# Side-chain swaps in a minibinder against chorismate mutase

The target was chorismate mutase from Spirochaetales.

Target sequence: MMGEKQLFAIRGAVQCRNEAADITDQVSGLYDEILRLNSLDEEAIVSVVFSVTGDLDEKNPAAALRQSGRAQNLALFAVQEARVKGGLERTIRVLIHCYLPPETEIRHSYRNGAEVLRPDRAP

Starting minibinder: GEVYVLEFEVPEDFTEEELEDAEEQAKKFLDEYAGDDDPVLAFLLNEDGEYLASFLIDKNGNKVFVSN

Predicted structure:
Amino acid sequence: MMGEKQLFAIRGAVQCRNEAADITDQVSGLYDEILRLNSLDEEAIVSVVFSVTGDLDEKNPAAALRQSGRAQNLALFAVQEARVKGGLERTIRVLIHCYLPPETEIRHSYRNGAEVLRPDRAP
Amino acid sequence: GEVYVLEFEVPEDFTEEELEDAEEQAKKFLDEYAGDDDPVLAFLLNEDGEYLASFLIDKNGNKVFVSN
């Protein structure tokens, strides 16, 4: 029986300093790790959505990713994260929508201080 | 392919019914306007335009919902 590709949402997050260079480095590293961990080619990606806390305003993460030479033909979005009391500061989250084989075990990536956000959910 | 974007303003404690209403509207848009390989990405935003959640749907019956 031939398997169909299935839609997945892969998550990640990173803390950054509010500096264009650090935002670029952390966003690019997060993107690269997600692709590596999931054996994901850009051709399988539908969209990449970044959310940003209000204290990171020196560089748009979608622009940073594009300008780093990645995701040249992809739909990239950046949105402001809703403020929640007690939320993690200086955080960029990413959501990658992609098609992968149905039995794929997705690997999320949380880096540079954002490890506390890793979902702790059983299936 | 293209990714179509919809934005829905919702309260921060939006209900399952409000989500279902947004999904129904996105499905109608998908069926009427999107090409065969063109998914719809929908943002659920508060009144200040800040991100609460999103979903993506396509014509093959796939749907993924994510909230922070």

Every structure and outcome here was predicted by computer, and none was tested experimentally.

## Lys63Tyr

Each mutant was compared with the reference, the best design so far, initially the starting sequence. Binder Lys63, on strand 4, only grazed target Leu7. Binding with Lys63Tyr was predicted to worsen sharply, and no reliable bound arrangement emerged. So slight a contact did not explain so large a loss.

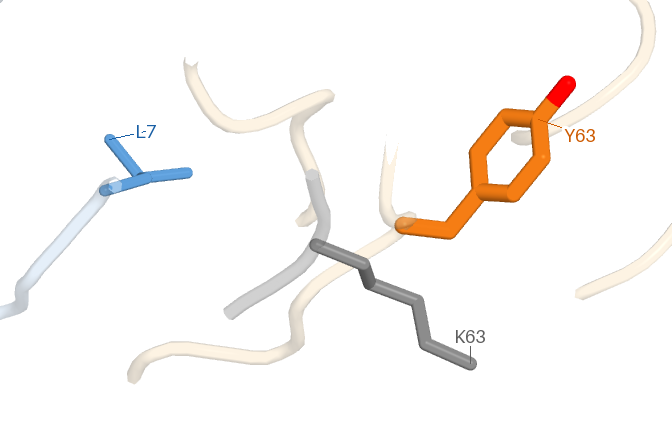
Lys63Tyr overlaid on the earlier design's pose near target Leu7, with the old side chain gray, the new one orange and the target's residues blue. Only one of the repeated predictions is pictured each time, with dashes for its possible hydrogen bonds; the description keeps to bonds found in a majority of the models.

## Phe43Tyr

On binder strand 2, Phe43 rested against target Val49, Phe77 and Val79. The predicted effect of Phe43Tyr was much weaker binding, and the binder could not be placed with confidence. Tyrosine added only a hydroxyl, which was probably costly to bury among those nonpolar side chains.

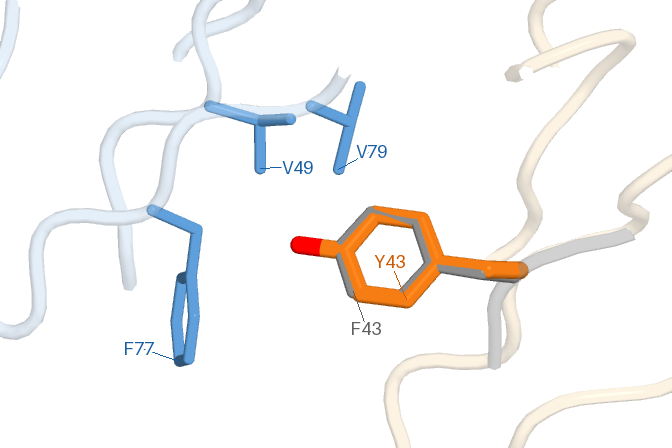
Phe43Tyr with target Val49, Phe77 and Val79.

## Glu50Asp + Tyr51Leu

On binder strand 3, Glu50 touched target Gln80 and Ala82, while Tyr51 touched target Val79 and made backbone-to-backbone hydrogen bonds with Gln80 and Ala82. The Glu50Asp + Tyr51Leu mutant was expected to bind less tightly than the reference.

Asp50 kept its neighbors and added target Glu81. Leu51 retained Val79 and the bond to Gln80, but lost the bond to Ala82. Frayed backbone pairing may have been the cost, though either swap could have caused it.

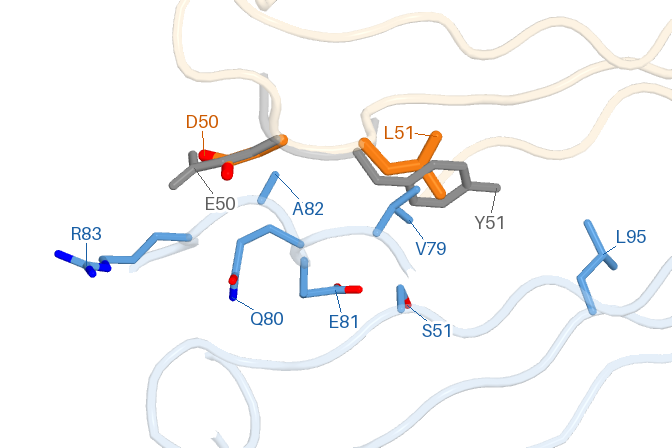
Glu50Asp + Tyr51Leu beside the target stretch from Val79 to Arg83.

## Val64Ala

Binder Val64, on strand 4, lay against target Leu7, Phe8 and Ala9. With Val64Ala, predicted binding fell steeply, leaving no dependable model of the complex. A lone methyl group was presumably too small to cover this hydrophobic patch.

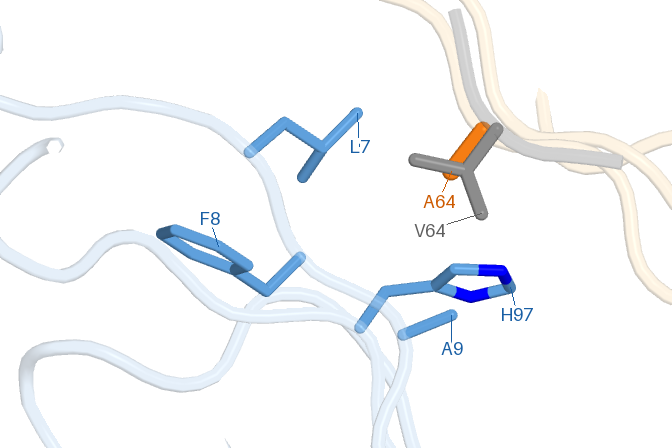
Val64Ala with target Leu7, Phe8, Ala9 and His97.

## Leu41Ile + Glu50Arg

Binder Leu41, on strand 2, met target Phe77, and binder Glu50 met target Gln80 and Ala82. The computed effect of Leu41Ile + Glu50Arg was far weaker binding, with no trustworthy pose. Altered branching beside Phe77 or a positive charge near target Arg83 could have hurt, but the two were not separated.

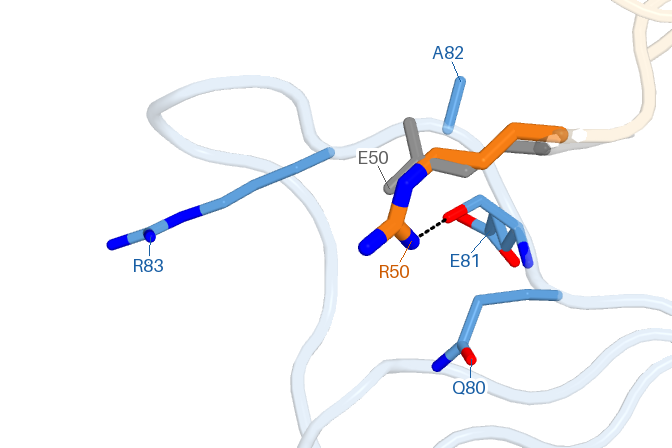
Glu50Arg with target Gln80, Glu81, Ala82 and Arg83.

## Val64Met + Asn68Tyr

Binder Val64 covered target Leu7, Phe8 and Ala9, and Asn68, at the binder's tail, touched target Arg93. The Val64Met + Asn68Tyr mutant was predicted to hold the target less tightly than the reference.

Yet both positions kept their partners. Met64 also reached target His97, and Tyr68 touched and hydrogen-bonded to target Ser51. Those gains did not account for the result, though the extra bulk may have fitted awkwardly.

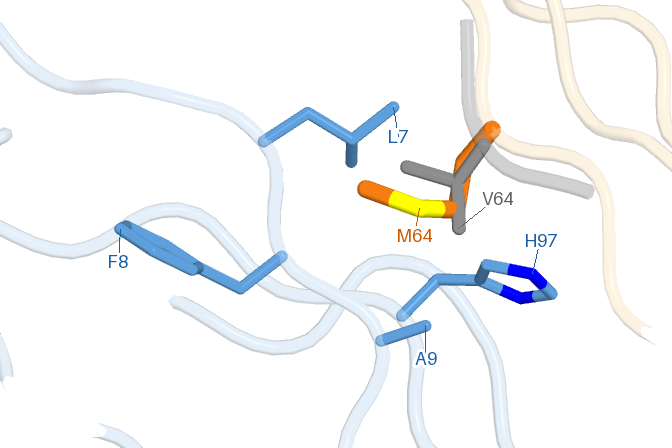
Val64Met with target Leu7, Phe8, Ala9 and His97.

## Phe43Leu

Back on strand 2, the ring of binder Phe43 spanned target Val49, Phe77 and Val79. Modelled binding with Phe43Leu worsened. Leucine merely brushed Val79. Taken with the tyrosine result, this suggested that the site needed both the reach of a ring and a wholly nonpolar edge.

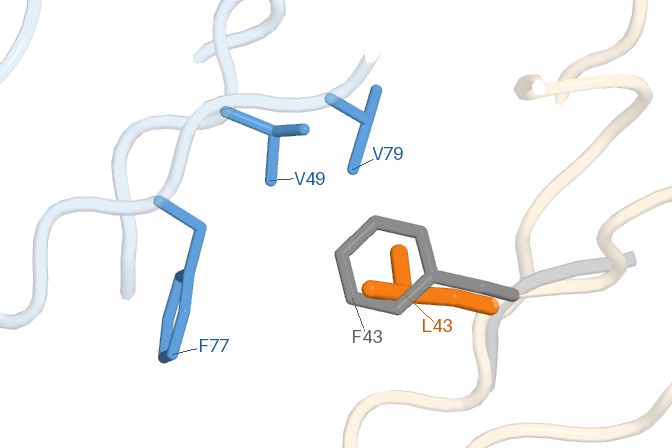
Phe43Leu with target Val49, Phe77 and Val79.

## Val5Ile

Binder Val5, on strand 1, leaned on target Phe77. The predicted effect of Val5Ile was weaker binding. Isoleucine touched the same ring, so the contacts offered no clear reason. Perhaps its extra carbon had nowhere useful to go.

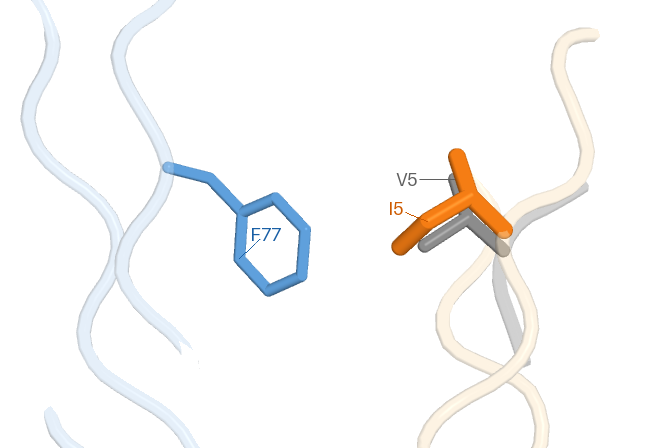
Val5Ile beside target Phe77.

## Leu41Ala + Asn46Ala

On binder strand 2, Leu41 contacted target Phe77, while Asn46 only skimmed target Ala82. The Leu41Ala + Asn46Ala mutant was expected to bind far less tightly than the reference, and its placement was uncertain. Losing leucine's hydrophobic packing seemed the likelier cause, although neither swap was tried alone.

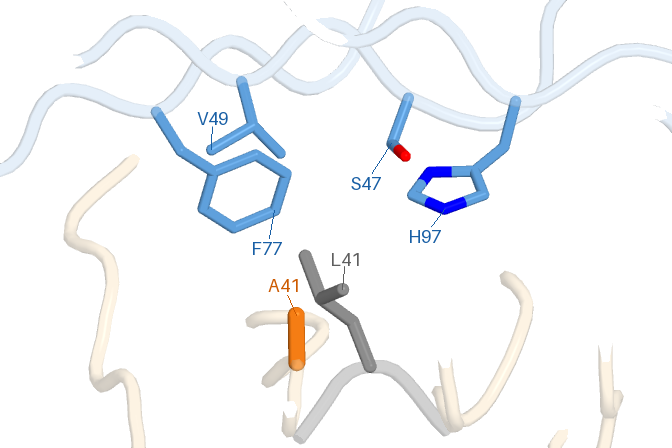
Leu41Ala with target Ser47, Val49, Phe77 and His97.

## Asn62Gln + Asn68Pro

Binder Asn62, on strand 4, sat against target Leu7, and binder Asn68 against target Arg93. Binding with Asn62Gln + Asn68Pro was predicted to improve, and this mutant became the reference.

Gln62 touched target Gln6 as well as Leu7 and hydrogen-bonded to the Leu7 backbone. Pro68 made only glancing contact with target Arg11 and Arg93. The longer amide plausibly helped by reaching the backbone, but a stiffer tail could also have contributed.

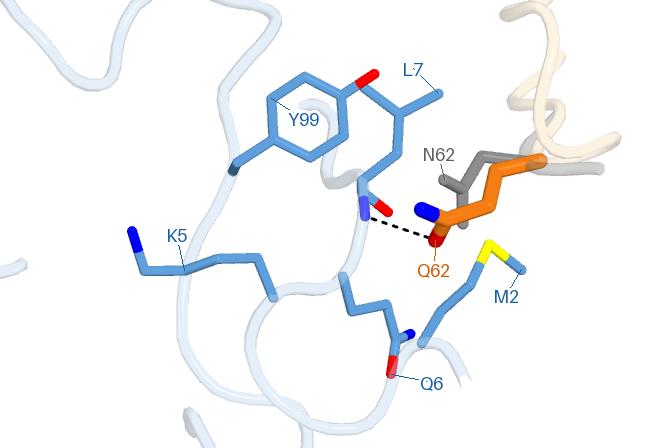
Asn62Gln with target Lys5, Gln6 and Leu7.

## Leu41Val + Phe43Tyr

Binder Leu41 and Phe43 shared target Phe77, with Phe43 also meeting target Val49 and Val79. The computed effect of Leu41Val + Phe43Tyr was much weaker binding, and no convincing complex appeared. Phe43Tyr had done the same alone, so we learned little about the valine.

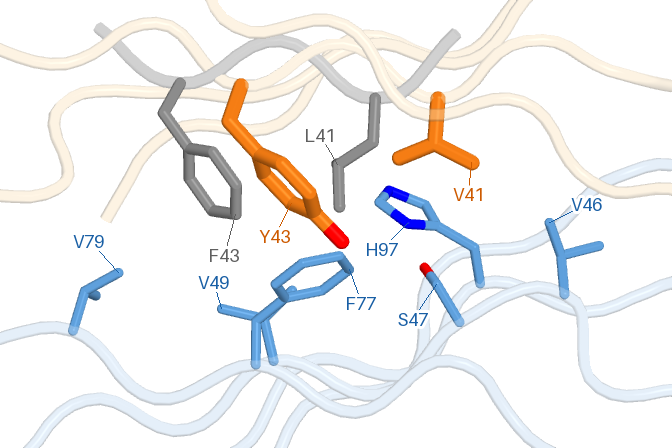
Leu41Val + Phe43Tyr with target Val49, Phe77 and Val79.

## Val66Thr

Binder Val66, on strand 4, touched target Arg11 and Leu95. The Val66Thr mutant was expected to bind more tightly than the reference, and the swap was carried forward.

Thr66 kept Leu95 but no longer rested on Arg11. Threonine preserved valine's branched shape, and its hydroxyl may have suited the polar surroundings of the arginine, though no new hydrogen bond appeared to support that idea.

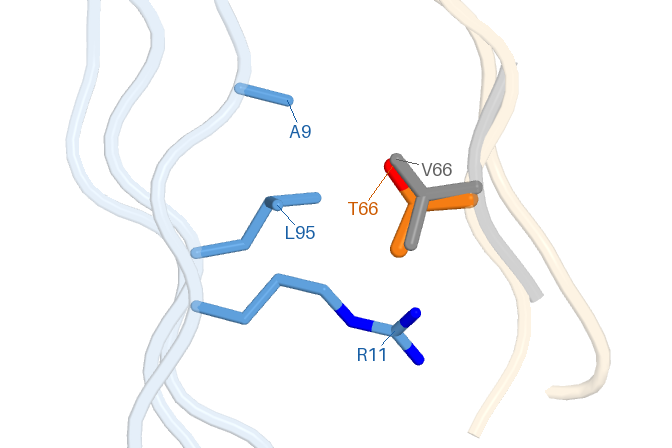
Val66Thr with target Ala9, Arg11 and Leu95.

## Pro39Val

Binder Pro39, on strand 2, scarcely reached target Val46. Predicted binding with Pro39Val improved, so this swap joined the reference.

Val39 settled against Val46, and binder Val3, on strand 1, gained contact with target Ala75 and Phe77. Valine generally suits a strand better than proline, so it may have helped seat the sheet while adding hydrophobic contact.

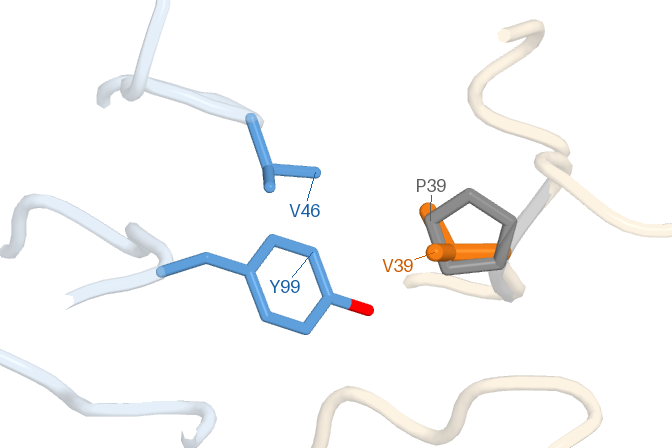
Pro39Val with target Val46 and Tyr99.

## Leu56Tyr

Binder Leu56, on strand 3, nestled against target Leu7 and His97. The expected effect of Leu56Tyr was far weaker binding.

Tyr56 kept both partners and reached target Val46, while binder Tyr51 and Thr66 picked up target Ser51 and Arg11, respectively. However, binder Val39 lost target Val46, Val3 lost target Ala75, and Val64 lost target Phe8. The large ring seemed to push other residues out of place.

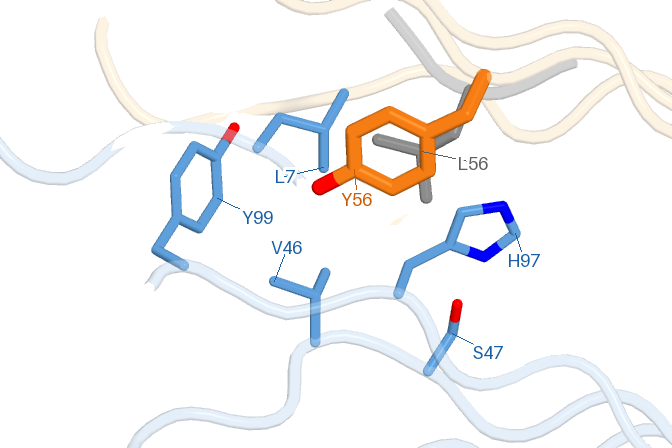
Leu56Tyr with target Leu7, Val46 and His97.

## Asp58Val

Further along strand 3, binder Asp58 hydrogen-bonded to target Tyr99. The Asp58Val mutant was predicted to bind much less tightly than the reference.

Valine could not make that bond and only grazed target Leu7 and Tyr99. Binder Tyr51 gained target Ser51, but Gln62 lost target Gln6 and a hydrogen bond to the target's Lys5 backbone, and Val64 lost target Phe8. The aspartate probably anchored this whole edge.

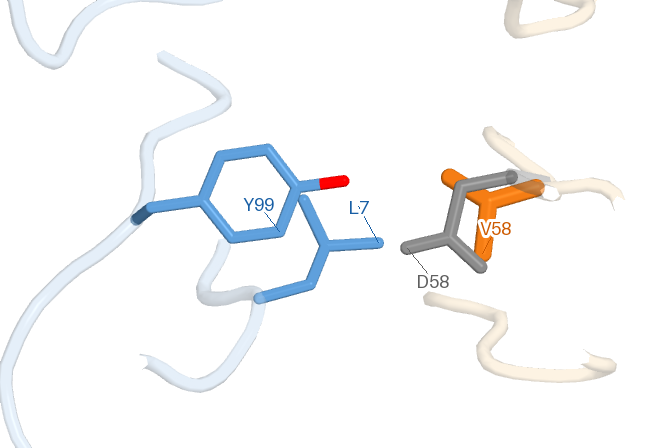
Asp58Val with target Leu7 and Tyr99.

## Tyr51Val

Binder Tyr51 lay on target Val79 and paired with the backbone of target Gln80 and Ala82. Binding with Tyr51Val was computed to worsen.

Valine preserved those interactions, and binder Glu50 gained a salt bridge to target Arg83. Meanwhile, binder Phe43 lost target Phe77, and Pro68 lost target Arg93. The tyrosine ring may have helped set the binder's overall position.

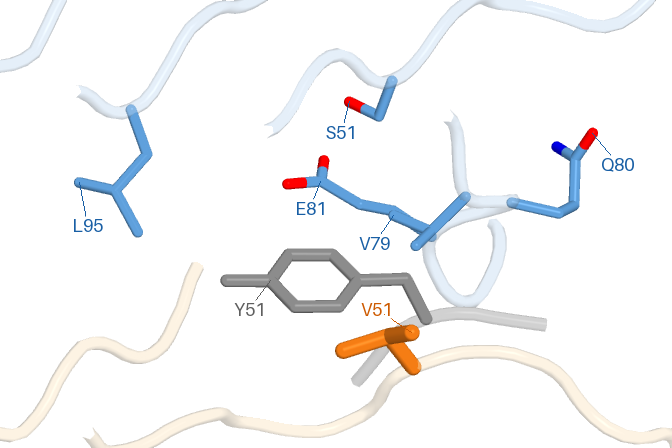
Tyr51Val with target Ser51, Val79 and Gln80.

## Leu56Ile

Binder Leu56, as we saw, contacted target Leu7 and His97. The Leu56Ile mutant was expected to bind about as well as the reference, which kept its leucine. Isoleucine met the same partners, suggesting that size and nonpolar character mattered more here than branching.

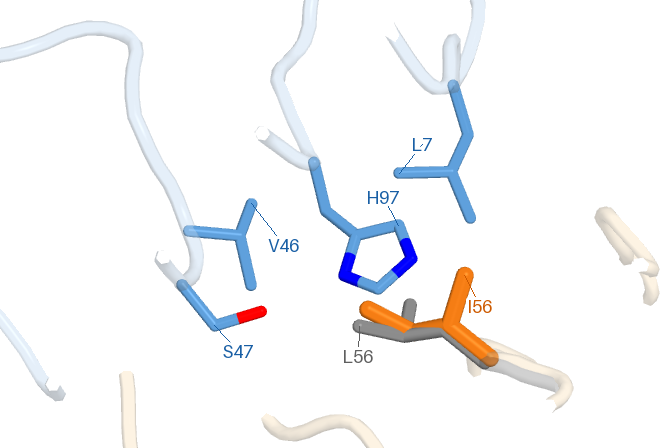
Leu56Ile with target Leu7, Val46 and His97.

## Pro39Val + Asn62Gln + Val66Thr + Asn68Pro

The best design carried these four swaps. It was predicted to bind far better than the start, and its interface was modelled with confidence.

Final sequence: GEVYVLEFEVPEDFTEEELEDAEEQAKKFLDEYAGDDDVVLAFLLNEDGEYLASFLIDKNGQKVFTSP

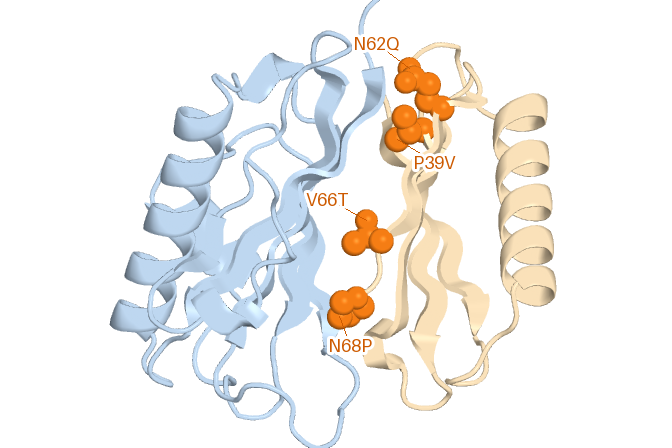
The final complex, with the target pale blue, the binder pale orange and the side chains changed from the start as orange spheres.

So what did this target want? The predictions favored a hydrophobic binder sheet laid against the target's strands. Binder Val3, Val5, Leu41 and Phe43 gathered around target Phe77, with phenylalanine preferred at 43 and valine at 5. They also favored valine at binder position 39 for target Val46, leucine or isoleucine at 56 for target Leu7 and His97, and valine at 64 for target Leu7 through Ala9.

Around that core, they favored well-placed polar groups: binder Asp58 bonded to target Tyr99, Gln62 reaching the backbone of target Lys5 and Leu7, and Thr66 beside target Leu95. Gln62 shared its credit with Pro68, which ended up against target Arg93. Tyrosine remained the choice at binder position 51, where the backbone paired with target Gln80 and Ala82.

On the binder, the predictions argued against adding a hydroxyl at 43, shrinking 43, 51 or 64, putting a bulky ring at 56, removing the hydrogen bond at 58 and, for unclear reasons, tyrosine at 63. Every mutant that altered Leu41 also fared badly, though each carried a second swap. New contacts alone were a poor guide to predicted binding, especially when they came at the expense of existing packing.